The target was bacterial peptide methionine sulfoxide reductase MsrA.

Target sequence: MSNEANQDRKAGLQTATFACGCFWGVESKFQQMEGVISTDVGYTGGTTESPTYKSVCGGGTGHAEAVEIIFDPSQVSYLDLLQRFFNMHDPTDTGDTHGGQYRAAIFYHSTDQEAAARQFAQQIQASYGRAVTTQIAPAVTFFRAEEYHQDYYKKNGGSFC

Starting minibinder sequence: QSASERELARLRRRFEAFVSRYYYRKRRGEKLEITPEDDLLFELAHEFARINGNSRLARRVRRVQGEAYRDAQ

Predicted structure:
């Protein structure tokens, strides 16, 4: 049910989608930012229609573990989100995953987001001796992961904080 | 030892216990049941290995995850 997404658009909120490893840790890092209204962890960017944690972990689905973020652009900018995204991982590390589930990717929701992501990646490239290999692709169907994956660090006491 | 390093050590011990159970059952031709606790273990073990710069362990965790989860399907 997409009722929450419709409310977010009516309130002037925006959506961003990022992948760069274990989606619990990625979700937690974005949840720490003021202006991030909600998050979902899930699977996207692949070719299968009914991904589960088990099928994605087994490989062959093409899906990445990703976080879909609803944010208030008056409190946090998409550029702020990009900076957090690139600060939480090494964008030159291709990672070894079965089917690329932990790959780094930006799934953009608008031409403005695409331009910002590509420009940001180009600007940071000068800081690295190897290629920044982040996938930059249009957002496609986001498959919300099993409920026990959602808000994992919040539900389990936020012990790392 | 940092809190992150202590957690990685704990997760590594649990991961190695999983590896032992997996190969024991595999050798006997028995299916391994993957539990939500196993899902948690693999996500955290990979994440904490990566955060602590232990890329060899991170790759091994992922490789075992892929093999075990395919076999369990």

All structures and binding outcomes here were computed, and none was measured.

## Mutant 1

When the binder was given F to Y at position 48, R to H at 50 and N to D at 54, we saw looser predicted binding than with the template, the best design so far and here the starting sequence. In helix 2, R50 had sat near the like-charged target K29, while F48 and the loop residue N54 had no regular partners. Removing that repulsion might have helped, but the mutant could not be placed reliably, leaving the loss unexplained.

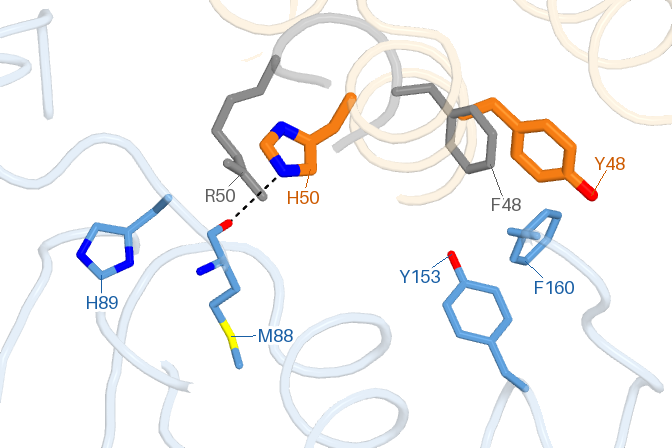
R to H at 50 and F to Y at 48, with old side chains gray, new ones orange, and target M88, H89, Y153 and F160 blue. Only one of the repeated predictions is pictured each time, with dashes for its possible hydrogen bonds; the text goes by what most predictions agree on, which may be fewer bonds.

## Mutant 2

With D to H at position 39, E to M at 43, R to I at 70 and Q to N at 73, the modelled binder seemed to bind less strongly than the template. D39 had hydrogen-bonded to target Y148, E43 to target Y53, and R70 to the backbone of target G58; Q73 was peripheral. No dependable pose emerged, so blaming the loss of those polar groups was only an inference.

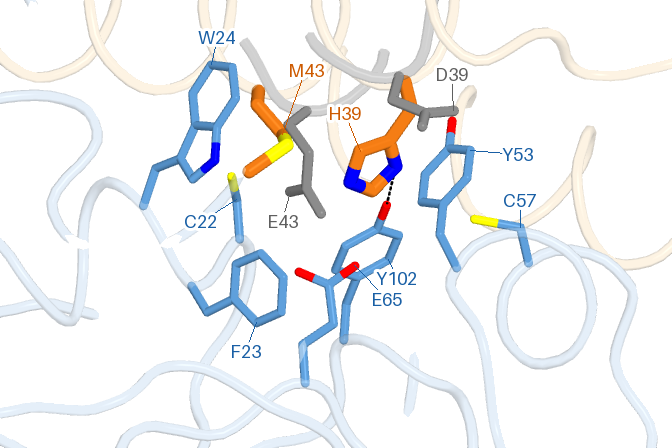
E to M at 43 and D to H at 39, with target C22, W24, Y53 and Y102.

## Mutant 3

For E to L at position 47, R to E at 50, E to D at 67 and R to H at 70, the prediction was weakened binding relative to the template. E47 had rested against target C22 and R70 against target G58. The mutant's placement was too uncertain to show what replaced those contacts.

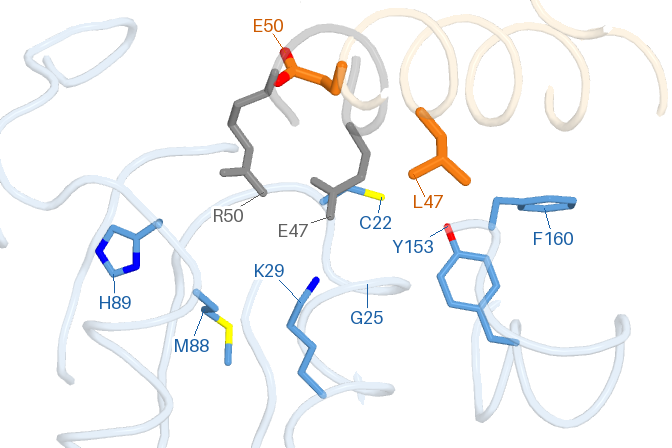
E to L at 47 and R to E at 50, with target C22, K29 and Y153.

## Mutant 4

Engineering in F to L at position 42, E to D at 43 and R to M at 50 gave the target a looser predicted partner. E43 had lain against target C22, W24 and Y53. Aspartate keeps the charge but is one carbon shorter and may have fallen short of Y53, though no trustworthy pose confirmed this.

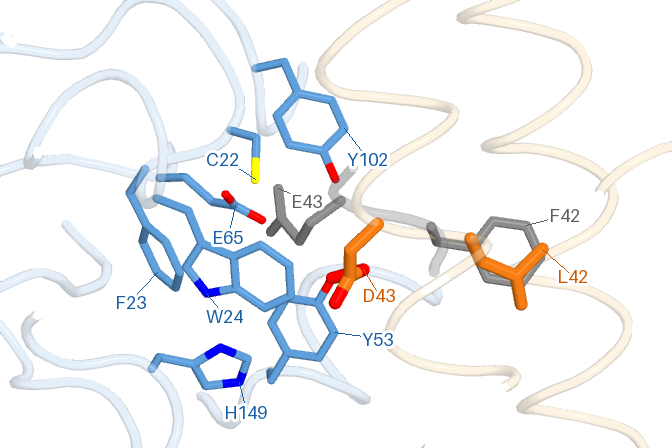
E to D at 43 and F to L at 42, with target C22, W24, Y53 and Y102.

## Mutant 5

Set against the template, the mutant with R to K at position 50, R to N at 62, Q to L at 65 and R to Q at 70 had inferior computed binding. In helix 3, R62 had leaned on target D96 and Y102, and Q65 had hydrogen-bonded to target Y53, which a leucine side chain cannot do. The new binding mode was unresolved, and so was the cause.

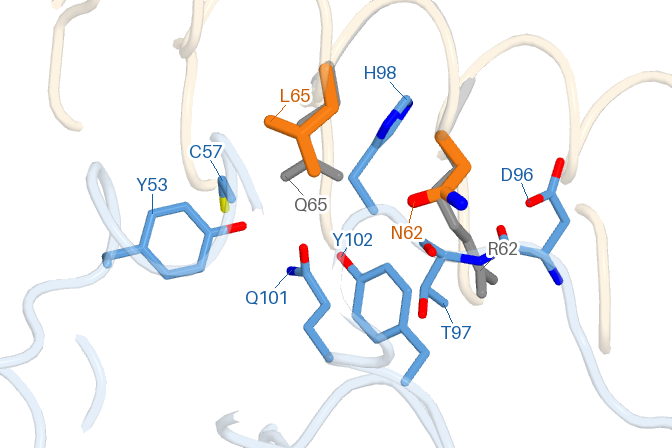
R to N at 62 and Q to L at 65, laid onto the template's pose, with target Y53, C57, D96 and Y102.

## Mutant 6

With R to A at position 25, F to L at 42 and G to A at 66, we saw far tighter predicted binding. Position 25 stayed outside the interface, L42 only grazed target Y53, and A66, like the glycine, brushed target C57 and G58. Elsewhere, E43 gained packing with target Y102 and L44 with target F160, while I34 lost a backbone hydrogen bond to target K54.

These contacts hardly explained so large a gain. Alanine favors helices more than glycine and may have steadied helix 3, but it was not tested alone. All three mutations entered the template.

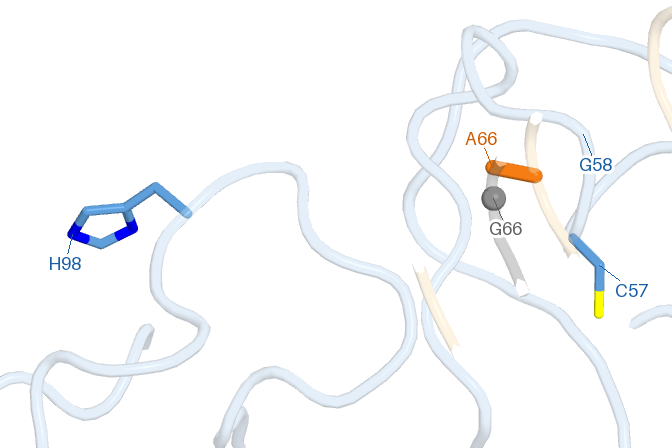
G to A at 66, with target C57, G58 and H98.

## Mutant 7

The mutant carrying L to A at position 44, E to H at 47, F to Y at 48 and R to H at 50 appeared, by computation, to bind more strongly than the template. H47 kept the contact with target C22 and added a hydrogen bond to target Y153. Where R50 had no lasting partner, H50 hydrogen-bonded to target D96 and lay against it and T97. A44 retained target W24 but lost F160, which Y48 also touched more lightly than F48 had.

Histidine can donate or accept hydrogen bonds, and the new bonds plausibly outweighed the lost packing. The mutations at 48 and 50 had also been in mutant 1, so context seemed to matter. All four were carried forward.

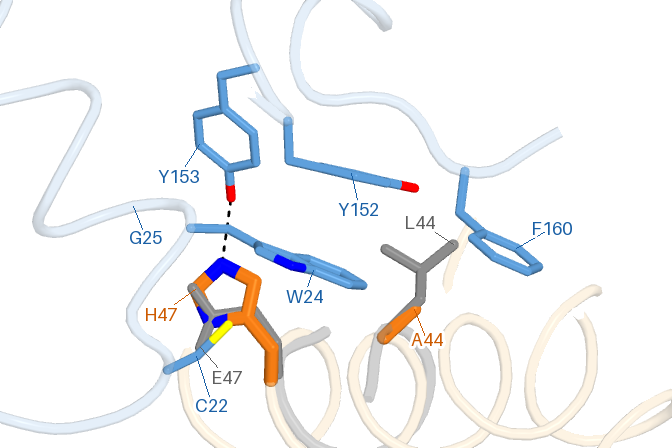
E to H at 47 and L to A at 44, with target C22, W24, Y153 and F160.

## Mutant 8

For L to W at position 40, H to T at 50, R to N at 59 and Q to S at 73, the computed verdict was greatly weakened binding. L40 had fitted against target W24, Y148 and Y152; tryptophan traded Y148 for F160, and the binder shifted. T50 and N59 both let go of target D96, and D39 lost its salt bridge to target K54. Excess bulk at 40 and the release of D96 were both plausible causes.

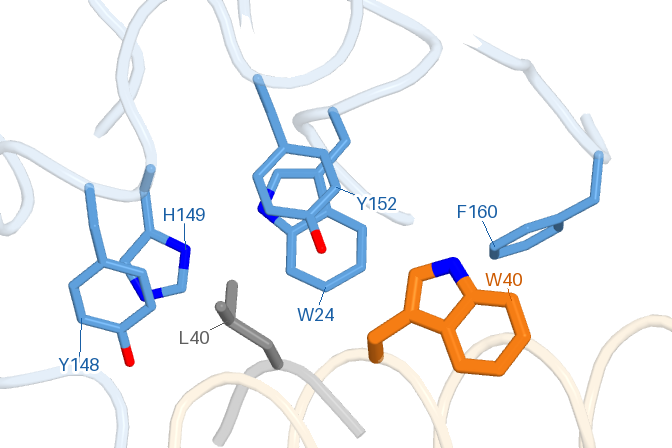
L to W at 40, with target W24, Y148, Y152 and F160.

## Mutant 9

Building in R to E at position 14, P to E at 36, A to V at 45 and R to M at 62 left the binder an essentially unchanged partner in the prediction. Positions 14 and 45 lay off the interface, and E36 met target Y148 as proline had. M62 lost arginine's hydrogen bond to target Q101 but packed against target D96 and Y102, suggesting that bond was dispensable. The template was kept.

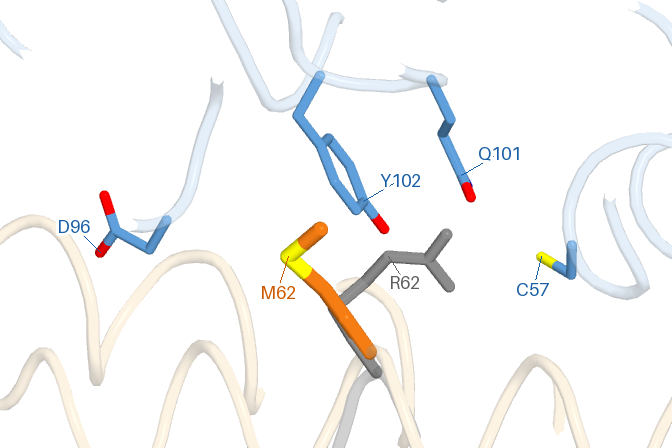
R to M at 62, with target D96, Q101 and Y102.

## Mutant 10

Compared with the template, A to R at position 9, S to A at 20 and S to H at 55 gave nearly indistinguishable modelled binding. Neither helix 1 position engaged the target. H55 only skimmed target D96, which serine had not engaged, and D39 gained a backbone hydrogen bond to target Y53 without evident benefit. The template stood.

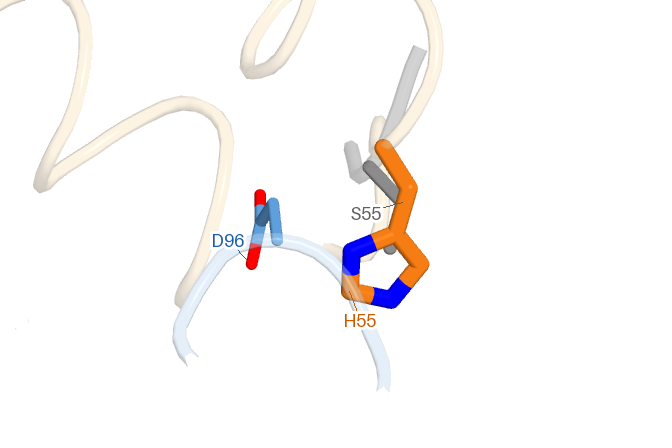
S to H at 55, with target D96.

## Mutant 11

After R to V at position 14, I to W at 34, R to K at 59 and Q to H at 73, we saw far looser predicted binding. The loop residue I34 had packed against target K54 and R59 against target D96, while Q73 brushed the edge of the site. Tryptophan may have been too bulky beside K54, but there was no reliable complex to inspect.

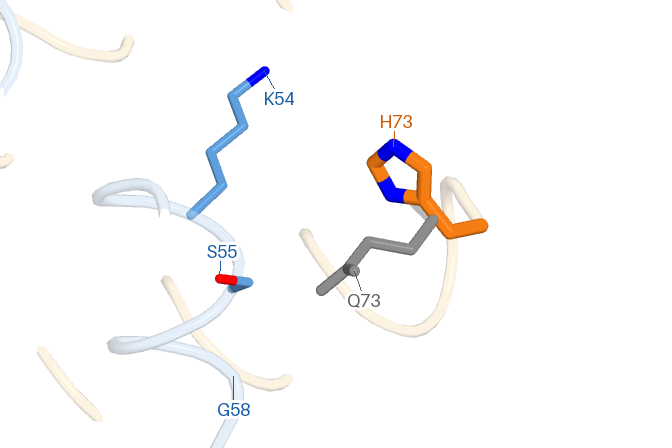
Q to H at 73, with target K54, S55 and G58.

## Mutant 12

With A to P at position 3, E to Q at 7, P to E at 36 and S to H at 55, the modelled binder seemed to hold the target more strongly than the template did. H55 now packed against target D96 and hydrogen-bonded to it, giving that acidic residue another polar partner. Q7 grazed target F160, E36 stayed on target Y148, and P3 had no consistent contact.

Both E36 and H55 had appeared in neutral mutants, so neither could be credited alone. All four mutations passed into the template.

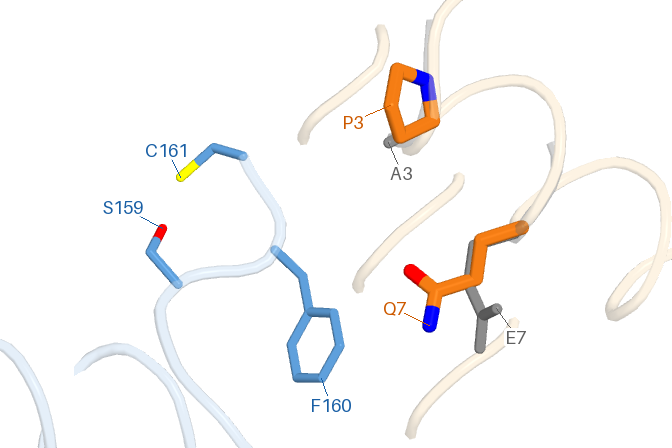
E to Q at 7 and A to P at 3, with target S159, F160 and C161.

## Mutant 13

For Q to E at position 7, E to R at 43 and Y to F at 48, the prediction was sharply weakened binding. E43 had sat near the like-charged target E65, and arginine turned that into a salt bridge. However, it lost glutamate's hydrogen bonds to target Y53 and Y102, and H50 came away from target D96 and T97. Since the other two mutations restored earlier residues, R43 was the likeliest cause.

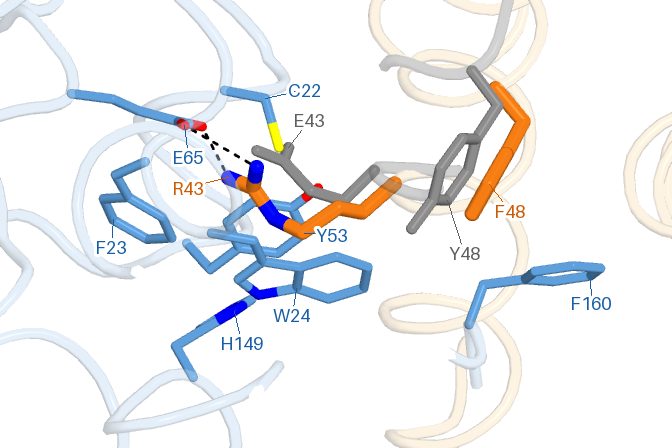
E to R at 43 and Y to F at 48, with target W24, Y53, E65 and F160.

## Mutant 14

Engineering in E to Y at position 36, A to N at 58 and R to Y at 59 gave the target a partner of much the same predicted affinity. Y36 kept the contact with target Y148, and N58 that with target D96. Y59 lost D96, perhaps offset by new hydrogen bonds from R62 to the backbone of target G95 and from Q65 to target Y102. These mutations were not retained.

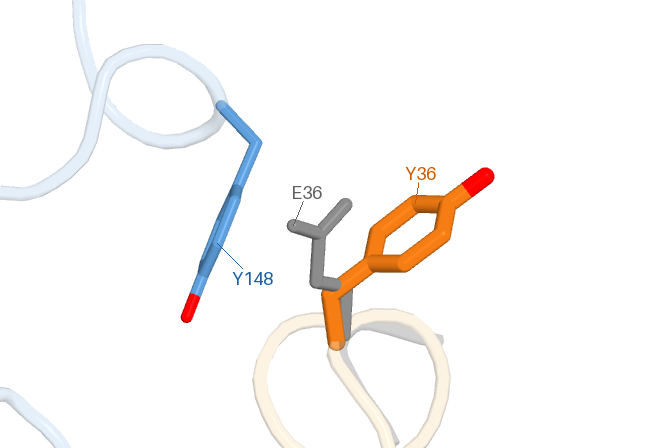
E to Y at 36, with target Y148.

## Mutant 15

Set against the template, V to A at position 19, E to K at 43, H to R at 50 and H to R at 55 gave inferior computed binding. Position 19 remained outside the interface. K43 formed a salt bridge with target E65, R50 with target D96, and R55 with target D93. Charge pairing apparently could not replace E43's hydrogen bonds to the target tyrosines and the histidines' close fit against D96.

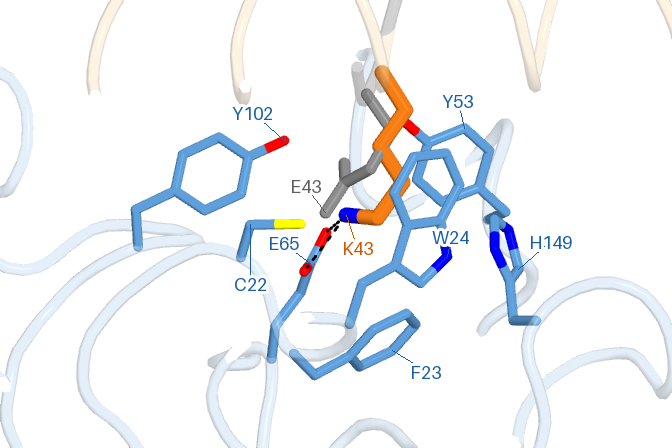
E to K at 43, with target W24, Y53, E65 and Y102.

## Mutant 16

With I to D at position 34, E to V at 36, E to M at 43 and R to E at 62, we saw much looser predicted binding. D34 and V36 kept their respective target partners, K54 and Y148. M43 nestled among target C22, F23, W24, Y53 and H149 but made no hydrogen bonds. E62 exchanged a hydrogen bond to the backbone of target D96 for one to target H98, bringing negative charge to an already acidic loop. Either change could have hurt, as could the lost packing of D39 with target Y148 and L40 with target Y152.

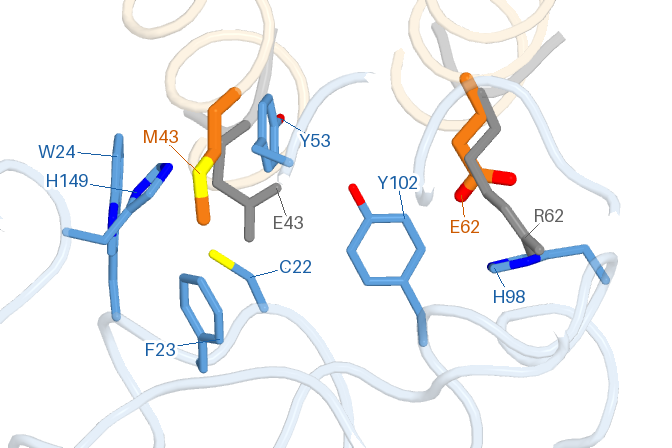
E to M at 43 and R to E at 62, with target W24, Y53, H98 and Y102.

## What the predictions favored

The best design was mutant 12, which also carried the mutations of mutants 6 and 7. It was predicted to bind far better than the start, with a confidently modelled interface.

Final sequence: QSPSERQLARLRRRFEAFVSRYYYAKRRGEKLEITEEDDLLLEAAHHYAHINGNHRLARRVRRVQAEAYRDAQ

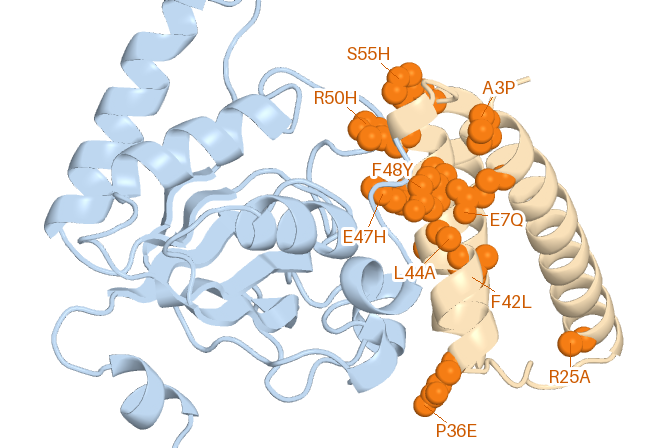
The final complex, with the target pale blue, the binder pale orange and side chains differing from the start as orange spheres.

The predictions favored an interface built on binder helices 2 and 3, although mutations always came in groups, so individual preferences remained inferences. The clearest was glutamate at 43, hydrogen-bonded to target Y53 and Y102 despite nearby target E65. Around it, they favored aspartate at 39 for target K54 and Y148, leucine at 40 against the target's aromatic W24, Y148 and Y152, and histidine at 47 for target Y153. Alanine sufficed at 44.

At target D96, the predictions favored histidines at 50 and 55 that both packed and hydrogen-bonded. The best design also had alanine at 66 and kept I34, Q65, Y69 and R70 along the target stretch from Y53 to G58. Position 36 tolerated proline, glutamate and tyrosine, and position 62 methionine.

The predictions argued against tryptophan at 34 or 40, and above all against replacing E43: every mutant with a shorter, hydrophobic or positive side chain there had weaker computed binding, even when it gained a salt bridge.